Substitutions in a minibinder designed against ThiQ

The target was the thiamine import ATP-binding protein ThiQ from Enterobacteriaceae.

Target sequence: MLKLIDIKYRHANTIFNFSFTAKKGEKIIVIGPSGSGKTTLLNLISGFFQPIQGKIFINNYDYTKIYSNQRPVSMLFQENNLFMHLTVYENIGLALNSRLKLNDLEKKKIKKIAEKMKIIDLMQFFPYQLSGGQQQRVALSRCLLQKRPVLLLDEPFSSLDFFLRQEIIKLIDTICNEYNITLLNITHHLDDFKNLSLRSILIDKGKIVFDGLINQAIKKFENFYK

Starting binder sequence: NEEEEEERRFVLFHADDFIDQALKSKNPEQTLRQFMYDLGINDPGFEERVEKIAKEVEKNKKGKDSESNKKKVRKLLIEILDPHFKKERR

Structure prediction before any mutation:
């Protein structure tokens, strides 16, 4: 359960206003024009930005004034998600211990997520030895291993072709269902989600201007913004 | 102490990769947030330190002497993230 109540935030000459509720395990596709406030919304939820007013609740607890590193939120950005001097194993292991002092249980958890993400055979490689799609699976493995109740994705797969994106989207869907993770996913690849029965929010000029089924959100976006 | 020195070496070990990625990033502030978050940096001033470093990264993207600019950003990162340095600078 993620709830934003009358959130207001100001940056430069733009005022952002957000109010919405996401049920536990709900998956929401966030769309809108460039500069509309999509990333600002995610930064407010993660705690990187502090609102001027309003409240942010996660699982009925008020996180509004809690620092980002203490929020039960994982966030994955579009680019530069891996430490190039660490192996795949070590990159994933950061999710459990930032100093990589891992016990046997933690090592098993790393192997388990690597199997689920179909990268178990890559564990000894460095990120520069991987394709873009393999790198994204490693980064996502790290985020999903944390099993935090909220996962925020900011255009995570924009550099991948359609078939690779579809494969990774299916893996995310499966794991989020298994862990009952509430997902917000910013994307500009609208074709990835056509004909799905998913909720979408359309953001424009710092406000949510539509909240409903994704096909309706896509039609509204394409007819209005081309 | 020994724990603080180990943390300092850990941060320094990752610093150049962190700076290189931020300098190449389309969104350096978000790259820095992810990096510092992944290292488990829990300081209450974390968000303010990310903003300060990101401003320095933005200035250095337009500089023609990238190695000198990297050194400046590296020094700032070490000063902001070094627990021993913060205690001396109260």
């Amino acid at each position: 359960m993620l709830k934003l109540i009358d959130i207001k935030y100001r940056h430069a000459n733009t005022i952002f206003n957000f109010s919405f509720t996401a049920k536990k395990g709900e998956k929401i596709i966030v769309i809108g024009p460039s500069g509309s406030g999509k990333t600002t919304l995610l930064n407010l939820i993660s705690g990187f930005f502090q609102p001027i007013q309003g409240k942010i609740f996660i699982n009925n607890y008020d996180y509004t004034k809690i620092y980002s590193n203490q929020r039960p939120v994982s966030m994955l950005f579009q680019e530069n998600n891996l430490f190039m001097h660490l192996t795949v194993y070590e990159n994933i292991g950061l999710a459990l211990n930032s100093r990589l002092k891992l016990n046997d249980l933690e090592k098993k958890k790393i192997k388990k997520i690597a199997e689920k993400m179909k990268i178990i055979d890559l564990m000894q490689f460095f990120p520069y030895q991987l394709s873009g799609g393999q790198q994204q699976r490693v980064a996502l493995s790290r985020c999903l291993l944390q099993k935090r109740p909220v996962l925020l994705l900011d255009e995570p797969f924009s550099s991948l072709d359609f078939f690779l994106r579809q494969e990774i989207i299916k893996l995310i869907d499966t794991i989020c269902n298994e862990y009952n993770i509430t997902l917000l996913n910013i994307t500009h690849h609208l074709d990835d989600f056509k004909n799905l029965s998913l909720r979408s929010i359309l953001i424009d000029k710092g406000k949510i201007v539509f909240d409903g089924l994704i096909n309706q959100a896509i039609k509204k976006f394409e007819n209005f913004y081309k | 102490n020994e724990e603080e020195e180990e943390e300092r070496r850990f941060v320094l070990f990752h610093a150049d990769d962190f700076i290189d990625q931020a300098l190449k990033s389309k969104n350096p502030e978000q790259t820095l947030r992810q990096f510092m978050y992944d290292l488990g940096i829990n300081d209450p001033g974390f968000e303010e330190r990310v903003e300060k470093i990101a401003k320095e990264v933005e200035k250095n993207k337009k500089g023609k002497d990238s190695e000198s600019n990297k050194k400046k950003v590296r020094k700032l990162l070490i000063e902001i993230l070094d627990p021993h340095f913060k205690k001396e600078r109260r």

All structures and binding outcomes described here were predicted by computer, and none was measured.

The first candidate carried Q21E in helix 1 of the binder, where Gln21 formed a hydrogen bond to the backbone of target Leu82. Compared with the starting design, Q21E produced looser predicted binding and was dropped. The variant could not be placed on the target with confidence. One possible reason was that glutamate brought a negative charge close to backbone carbonyl oxygens.

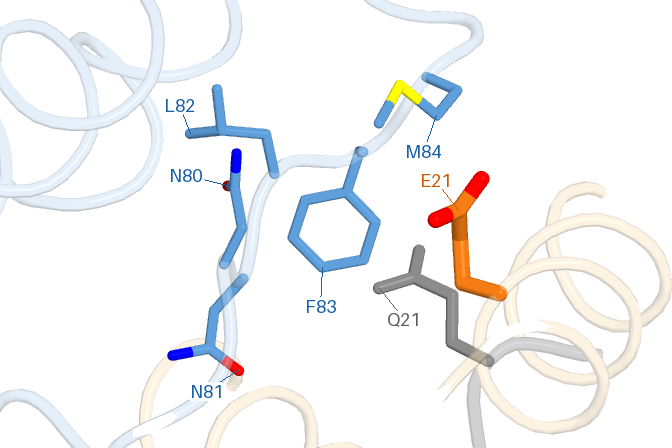
Close-up of Q21E, with the old side chain in gray, the new one in orange and target residues Asn80 to Met84 in blue. The close-ups each come from a single predicted structure, whose polar contacts are dashed; only those that persist from model to model count as bonds in the text.

The substitution F35M changed a phenylalanine in helix 2 that rested against target Phe83. The F35M variant was predicted to bind better, and it became the best design so far. Met35 stayed against Phe83. Binder Asp17 gained a hydrogen bond to target His85, and binder Tyr37 and Asp38 gained packing with target Ser74 and Arg142, respectively, while binder His14 left target Leu86. A flexible, unbranched nonpolar chain may have fitted around Phe83 more easily than a rigid ring.

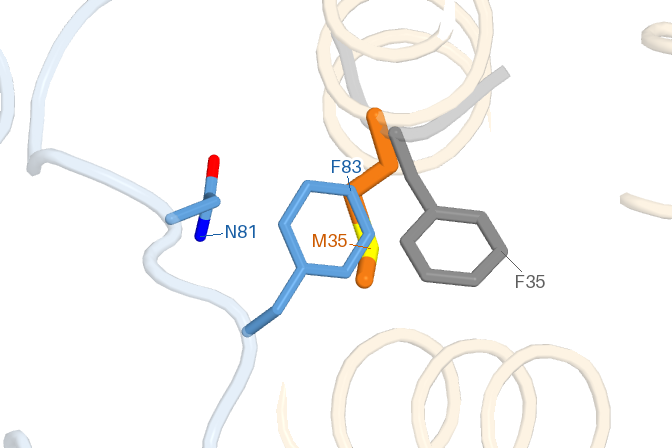
Close-up of F35M with target Asn81 and Phe83.

In helix 1, D17L replaced an aspartate that lay against target Phe83, Met84 and His85 and hydrogen-bonded to His85 and the Met84 backbone. Introducing D17L lowered predicted binding, so Asp17 was retained. No reliable model of the complex emerged. The leucine side chain cannot form hydrogen bonds, which probably left polar groups on this target loop without a partner.

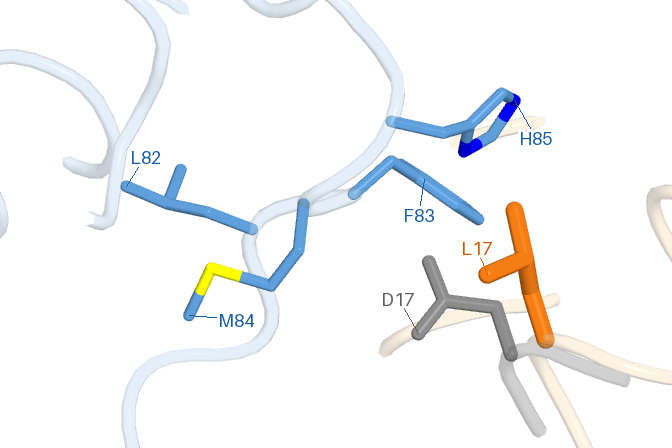
Close-up of D17L with target Leu82, Phe83, Met84 and His85.

The next candidate carried H84M in helix 4, where binder His84 only grazed target Ser98. The computed outcome was essentially no change, and the substitution was not kept. The methionine found no lasting contact with the target. Contacts elsewhere shifted in both directions: for example, binder Phe10 reached target Ser98, while binder Asp17 lost its hydrogen bond to target His85. The position seemed too peripheral to matter much.

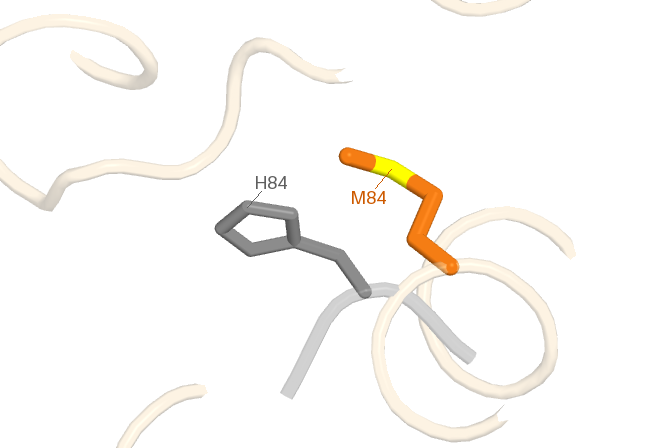
Close-up of H84M, with the old binder overlaid on the new pose and no target residue near enough to be drawn.

In helix 2, M35E put a carboxylate in place of the methionine that touched target Phe83. Relative to the best design so far, it gave weaker modelled binding, and Met35 stayed. Glu35 contacted target Asn81 as well as Phe83, but the backbone of binder Ile41 lost its hydrogen bond to target Asn69. The cost of partly burying a charge beside an aromatic ring probably outweighed the added contact.

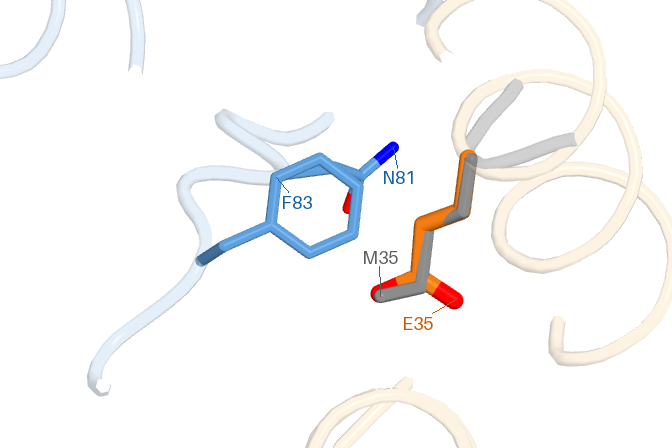
Close-up of M35E with target Asn81 and Phe83.

The substitution E47I altered a helix 3 glutamate that leaned on target Phe48. The variant was expected to bind about equally well and was not carried forward. Ile47 also lay against Phe48, and binder Tyr37 traded contact with target Ser74 for Ser68. A more hydrophobic partner for Phe48 apparently offered little at this position.

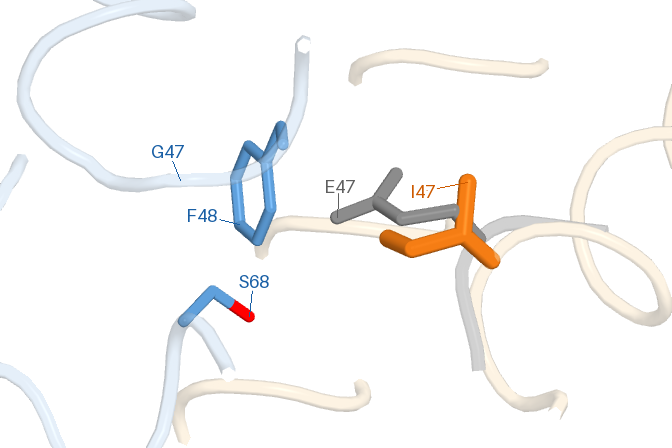
Close-up of E47I with target Gly47, Phe48 and Ser68.

In the loop after helix 2, I41A shortened a residue whose backbone hydrogen-bonded to target Asn69. Introducing it reduced computed binding, and Ile41 was kept. Ala41 made no persistent target contact. Binder Tyr37 lost target Ser74, and binder Phe85 and Arg89 lost their hold on target Arg99. Since alanine has the same backbone groups, the isoleucine side chain may have acted indirectly, by holding the loop and neighboring helices in place.

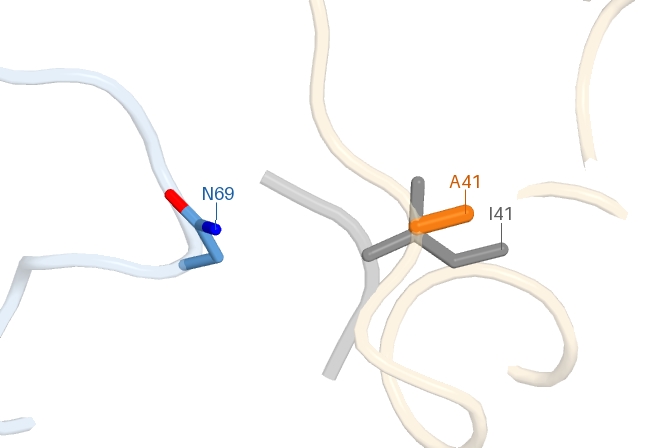
Close-up of I41A with target Asn69.

The candidate with H14Y changed a helix 1 histidine that sat against target Phe83 and His85. The predicted outcome was an improvement, and this design, carrying F35M and H14Y, became the best so far. Tyr14 kept those contacts and also reached target Leu86. Binder Asn42 took over from Ile41 in hydrogen bonding to target Asn69, and binder Tyr37 lost target Ser74. The larger ring probably covered this mostly nonpolar patch more fully.

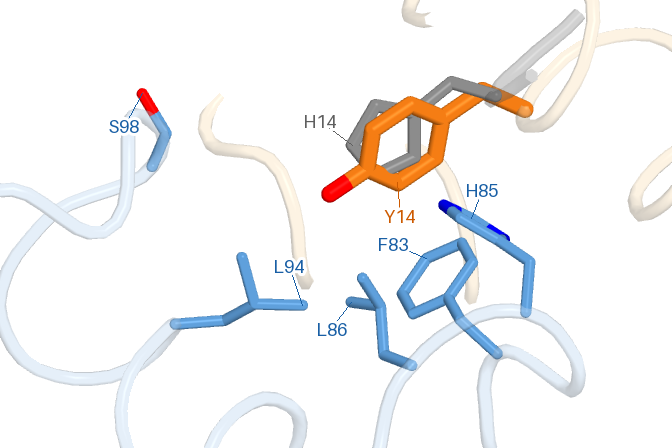
Close-up of H14Y with target Phe83, His85, Leu86, Leu94 and Ser98.

The substitution D17N exchanged a carboxylate for an amide of similar size. Binder Asp17 then touched target Phe83 and Met84 and hydrogen-bonded to the His85 side chain and the backbone of Met84 and His85. Against the best design so far, D17N produced looser predicted binding and was discarded. Asn17 retained Phe83 and the bond to the His85 side chain, but not the backbone bonds. Among other shifts, binder Tyr14 left target His85 and Leu86 and bonded to the Ser98 backbone. Together with D17L, this suggested that the target loop favored a carboxylate able to accept hydrogen bonds from its backbone NH groups.

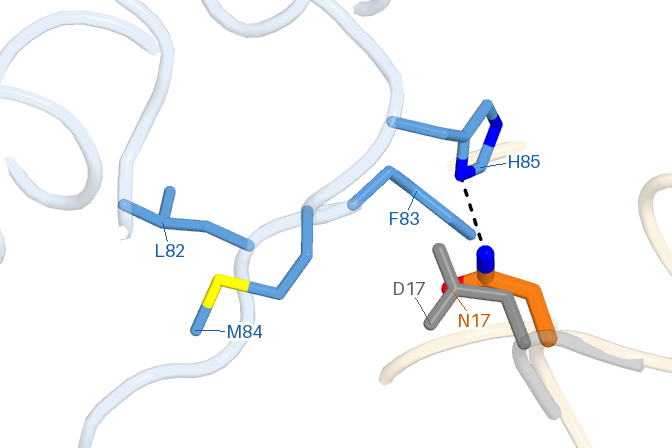
Close-up of D17N with target Leu82, Phe83, Met84 and His85.

In helix 2, Y37Q replaced a tyrosine that packed against target Phe48 and Met75 and hydrogen-bonded to Arg148 and the Val73 backbone. The variant was predicted to bind about as well, so Tyr37 remained. Gln37 preserved the packing and the Val73 bond, though the Arg148 bond disappeared, as did that between binder Asn42 and target Asn69. The ring appeared dispensable provided that a polar group still reached Val73.

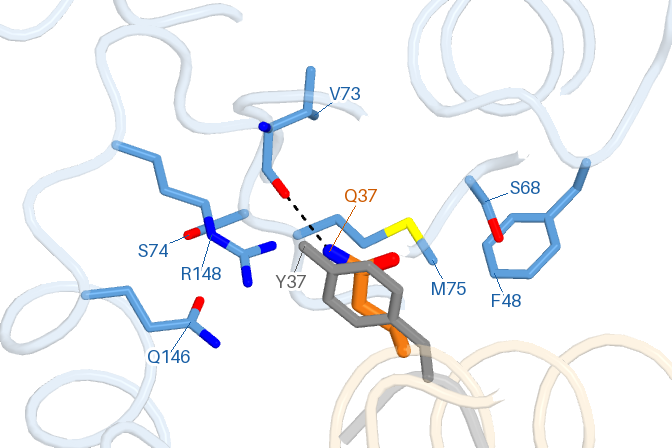
Close-up of Y37Q with target residues including Phe48, Val73, Met75 and Arg148.

The substitution E47K reversed the charge of a helix 3 residue that by then only brushed target Gly47 and Phe48. Introducing it left modelled binding largely intact, and it was not adopted. Lys47 made only glancing contact with target Tyr9 and Phe48. Similar results with acidic, nonpolar and basic side chains pointed to a tolerant position at the rim of the interface.

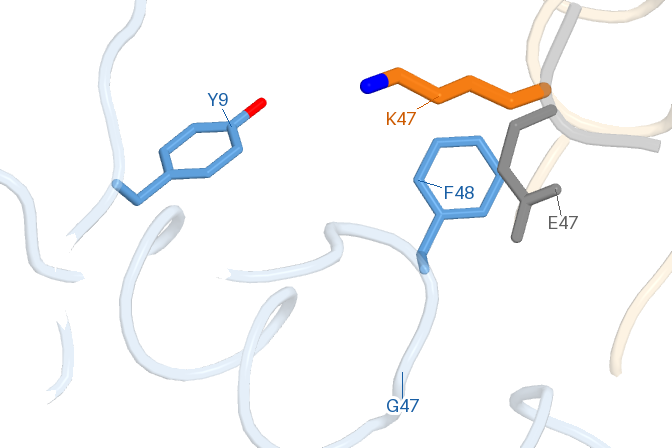
Close-up of E47K with target Tyr9, Gly47 and Phe48.

The candidate with Q21L lacked the helix 1 amide that hydrogen-bonded to the backbone of target Leu82. The predicted outcome was no appreciable change, and Gln21 stayed. Leu21 lightly touched target Asn81, Leu82 and Met84, while binder Ser25 and Thr31 gained hydrogen bonds to target Glu79. The Leu82 bond thus seemed replaceable, which made charge the likelier cause of the earlier loss with Q21E.

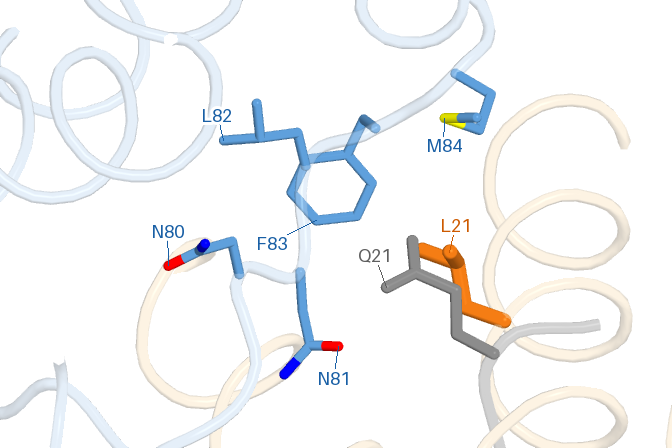
Close-up of Q21L with target residues Asn80 to Met84.

In helix 2, M35I placed a branched side chain where methionine met target Phe83. Compared with the best design so far, it gave weaker computed binding and was set aside. Ile35 still touched Phe83, binder Gln21 gained contact with target Asn81, and binder Asn42 lost its bond to target Asn69. These contacts did not clearly explain the result, although isoleucine, being shorter and stiffer, may have fitted the ring less closely.

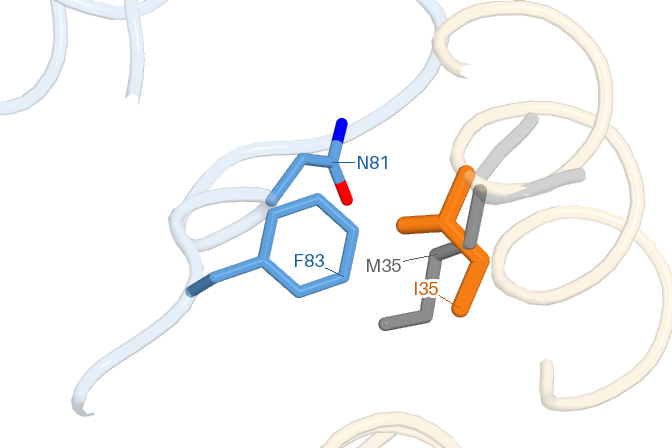
Close-up of M35I with target Asn81 and Phe83.

The substitution D38I replaced a helix 2 aspartate that lay against target Phe83 and Arg142 and formed a salt bridge with the latter. The variant was predicted to bind better, and D38I joined F35M and H14Y in the best design so far. Ile38 packed against target Asn81, Phe83 and Arg142, and binder Gln21 and Thr31 gained hydrogen bonds to target Asn80. Binder Gln30, Arg33 and Gln34 lost contacts with target Phe77, Phe48 and Met75, respectively. Nonpolar packing beside Phe83 was probably worth more than a salt bridge that required stripping water from a carboxylate.

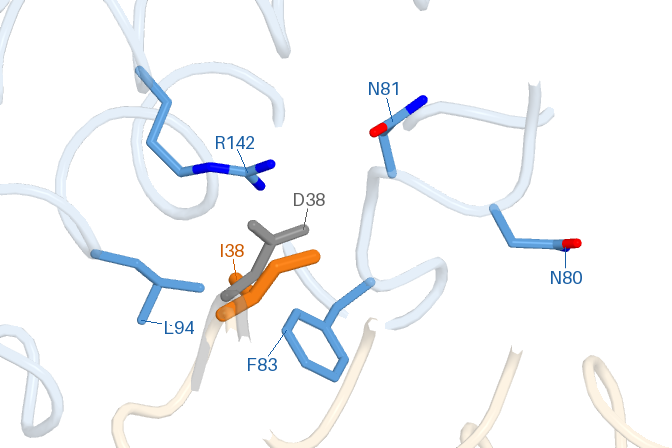
Close-up of D38I with target Asn80, Asn81, Phe83, Leu94 and Arg142.

At the adjacent position, Y37L removed a tyrosine that now touched target Phe48, Ser68, Asn69 and Phe77 and still bonded to the Val73 backbone. Introducing Y37L lowered predicted binding, and Tyr37 was retained. Leu37 rested on target Phe48, Met75 and Phe77 but could not bond to Val73. Among other rearrangements, binder Phe18 lost target Phe83 and binder Gln21 lost its bond to target Asn80. The contrast with Y37Q suggested that the Val73 bond mattered, although the two were tried in different backgrounds.

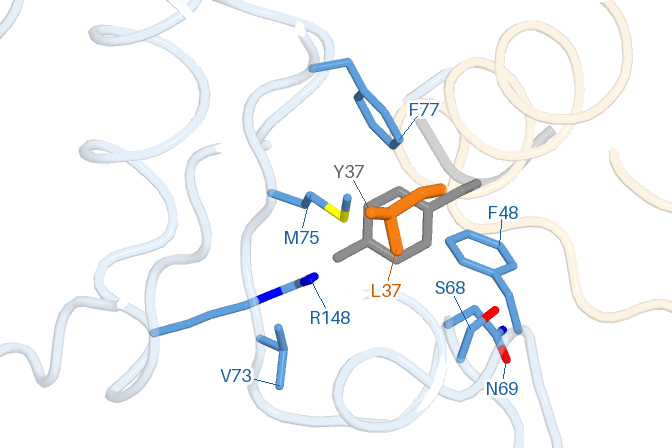
Close-up of Y37L with target residues including Phe48, Val73, Met75 and Phe77.

In helix 1, E7Q neutralized a glutamate that formed a salt bridge with target Arg99. The modelled outcome was little or no change, and Glu7 was kept. Gln7 only skimmed Arg99, binder Phe85 gained contact with target Ser98, and binder Gln34 lost a hydrogen bond to the backbone of target Glu79. The salt bridge probably contributed little, as is common for ion pairs exposed to water.

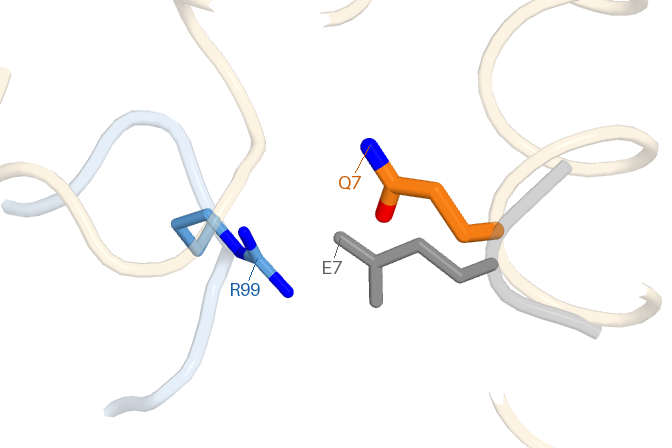
Close-up of E7Q with target Arg99.

The best design overall combined H14Y, F35M and D38I. It was predicted to bind far better than the starting design, and its interface was modelled with confidence.

Final binder sequence: NEEEEEERRFVLFYADDFIDQALKSKNPEQTLRQMMYILGINDPGFEERVEKIAKEVEKNKKGKDSESNKKKVRKLLIEILDPHFKKERR

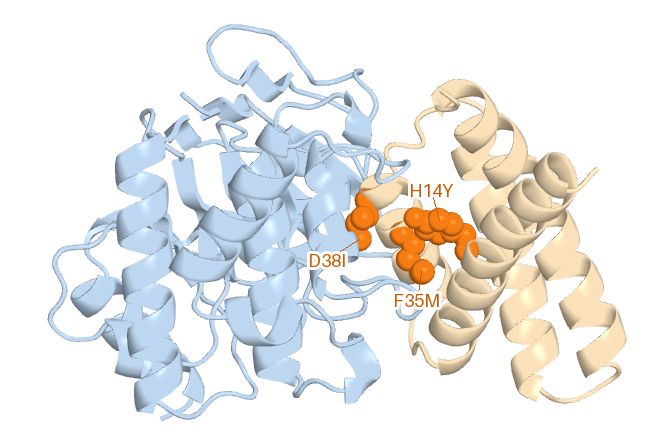
The whole final complex, with the target in pale blue, the binder in pale orange and the side chains changed by H14Y, F35M and D38I as orange spheres.

Overall, the predictions favored a binder that surrounded target Phe83 with nonpolar surface and supplied hydrogen bonds to the target backbone. The preferred binder residues around that ring were tyrosine at position 14, flexible methionine at 35 and hydrophobic isoleucine at 38, alongside Phe18 and Leu39, which were never varied. The favored polar anchors were a carboxylate at binder position 17, facing target Met84 and His85, and a hydrogen bond donor at 37, either tyrosine or glutamine, reaching target Val73. Binder positions 7, 47 and 84 tolerated the substitutions tried without benefiting from them. The predictions argued against a negative charge at binder position 21 or 35, phenylalanine or isoleucine at 35, a neutral replacement for Asp17, leucine at 37 and trimming Ile41 to alanine.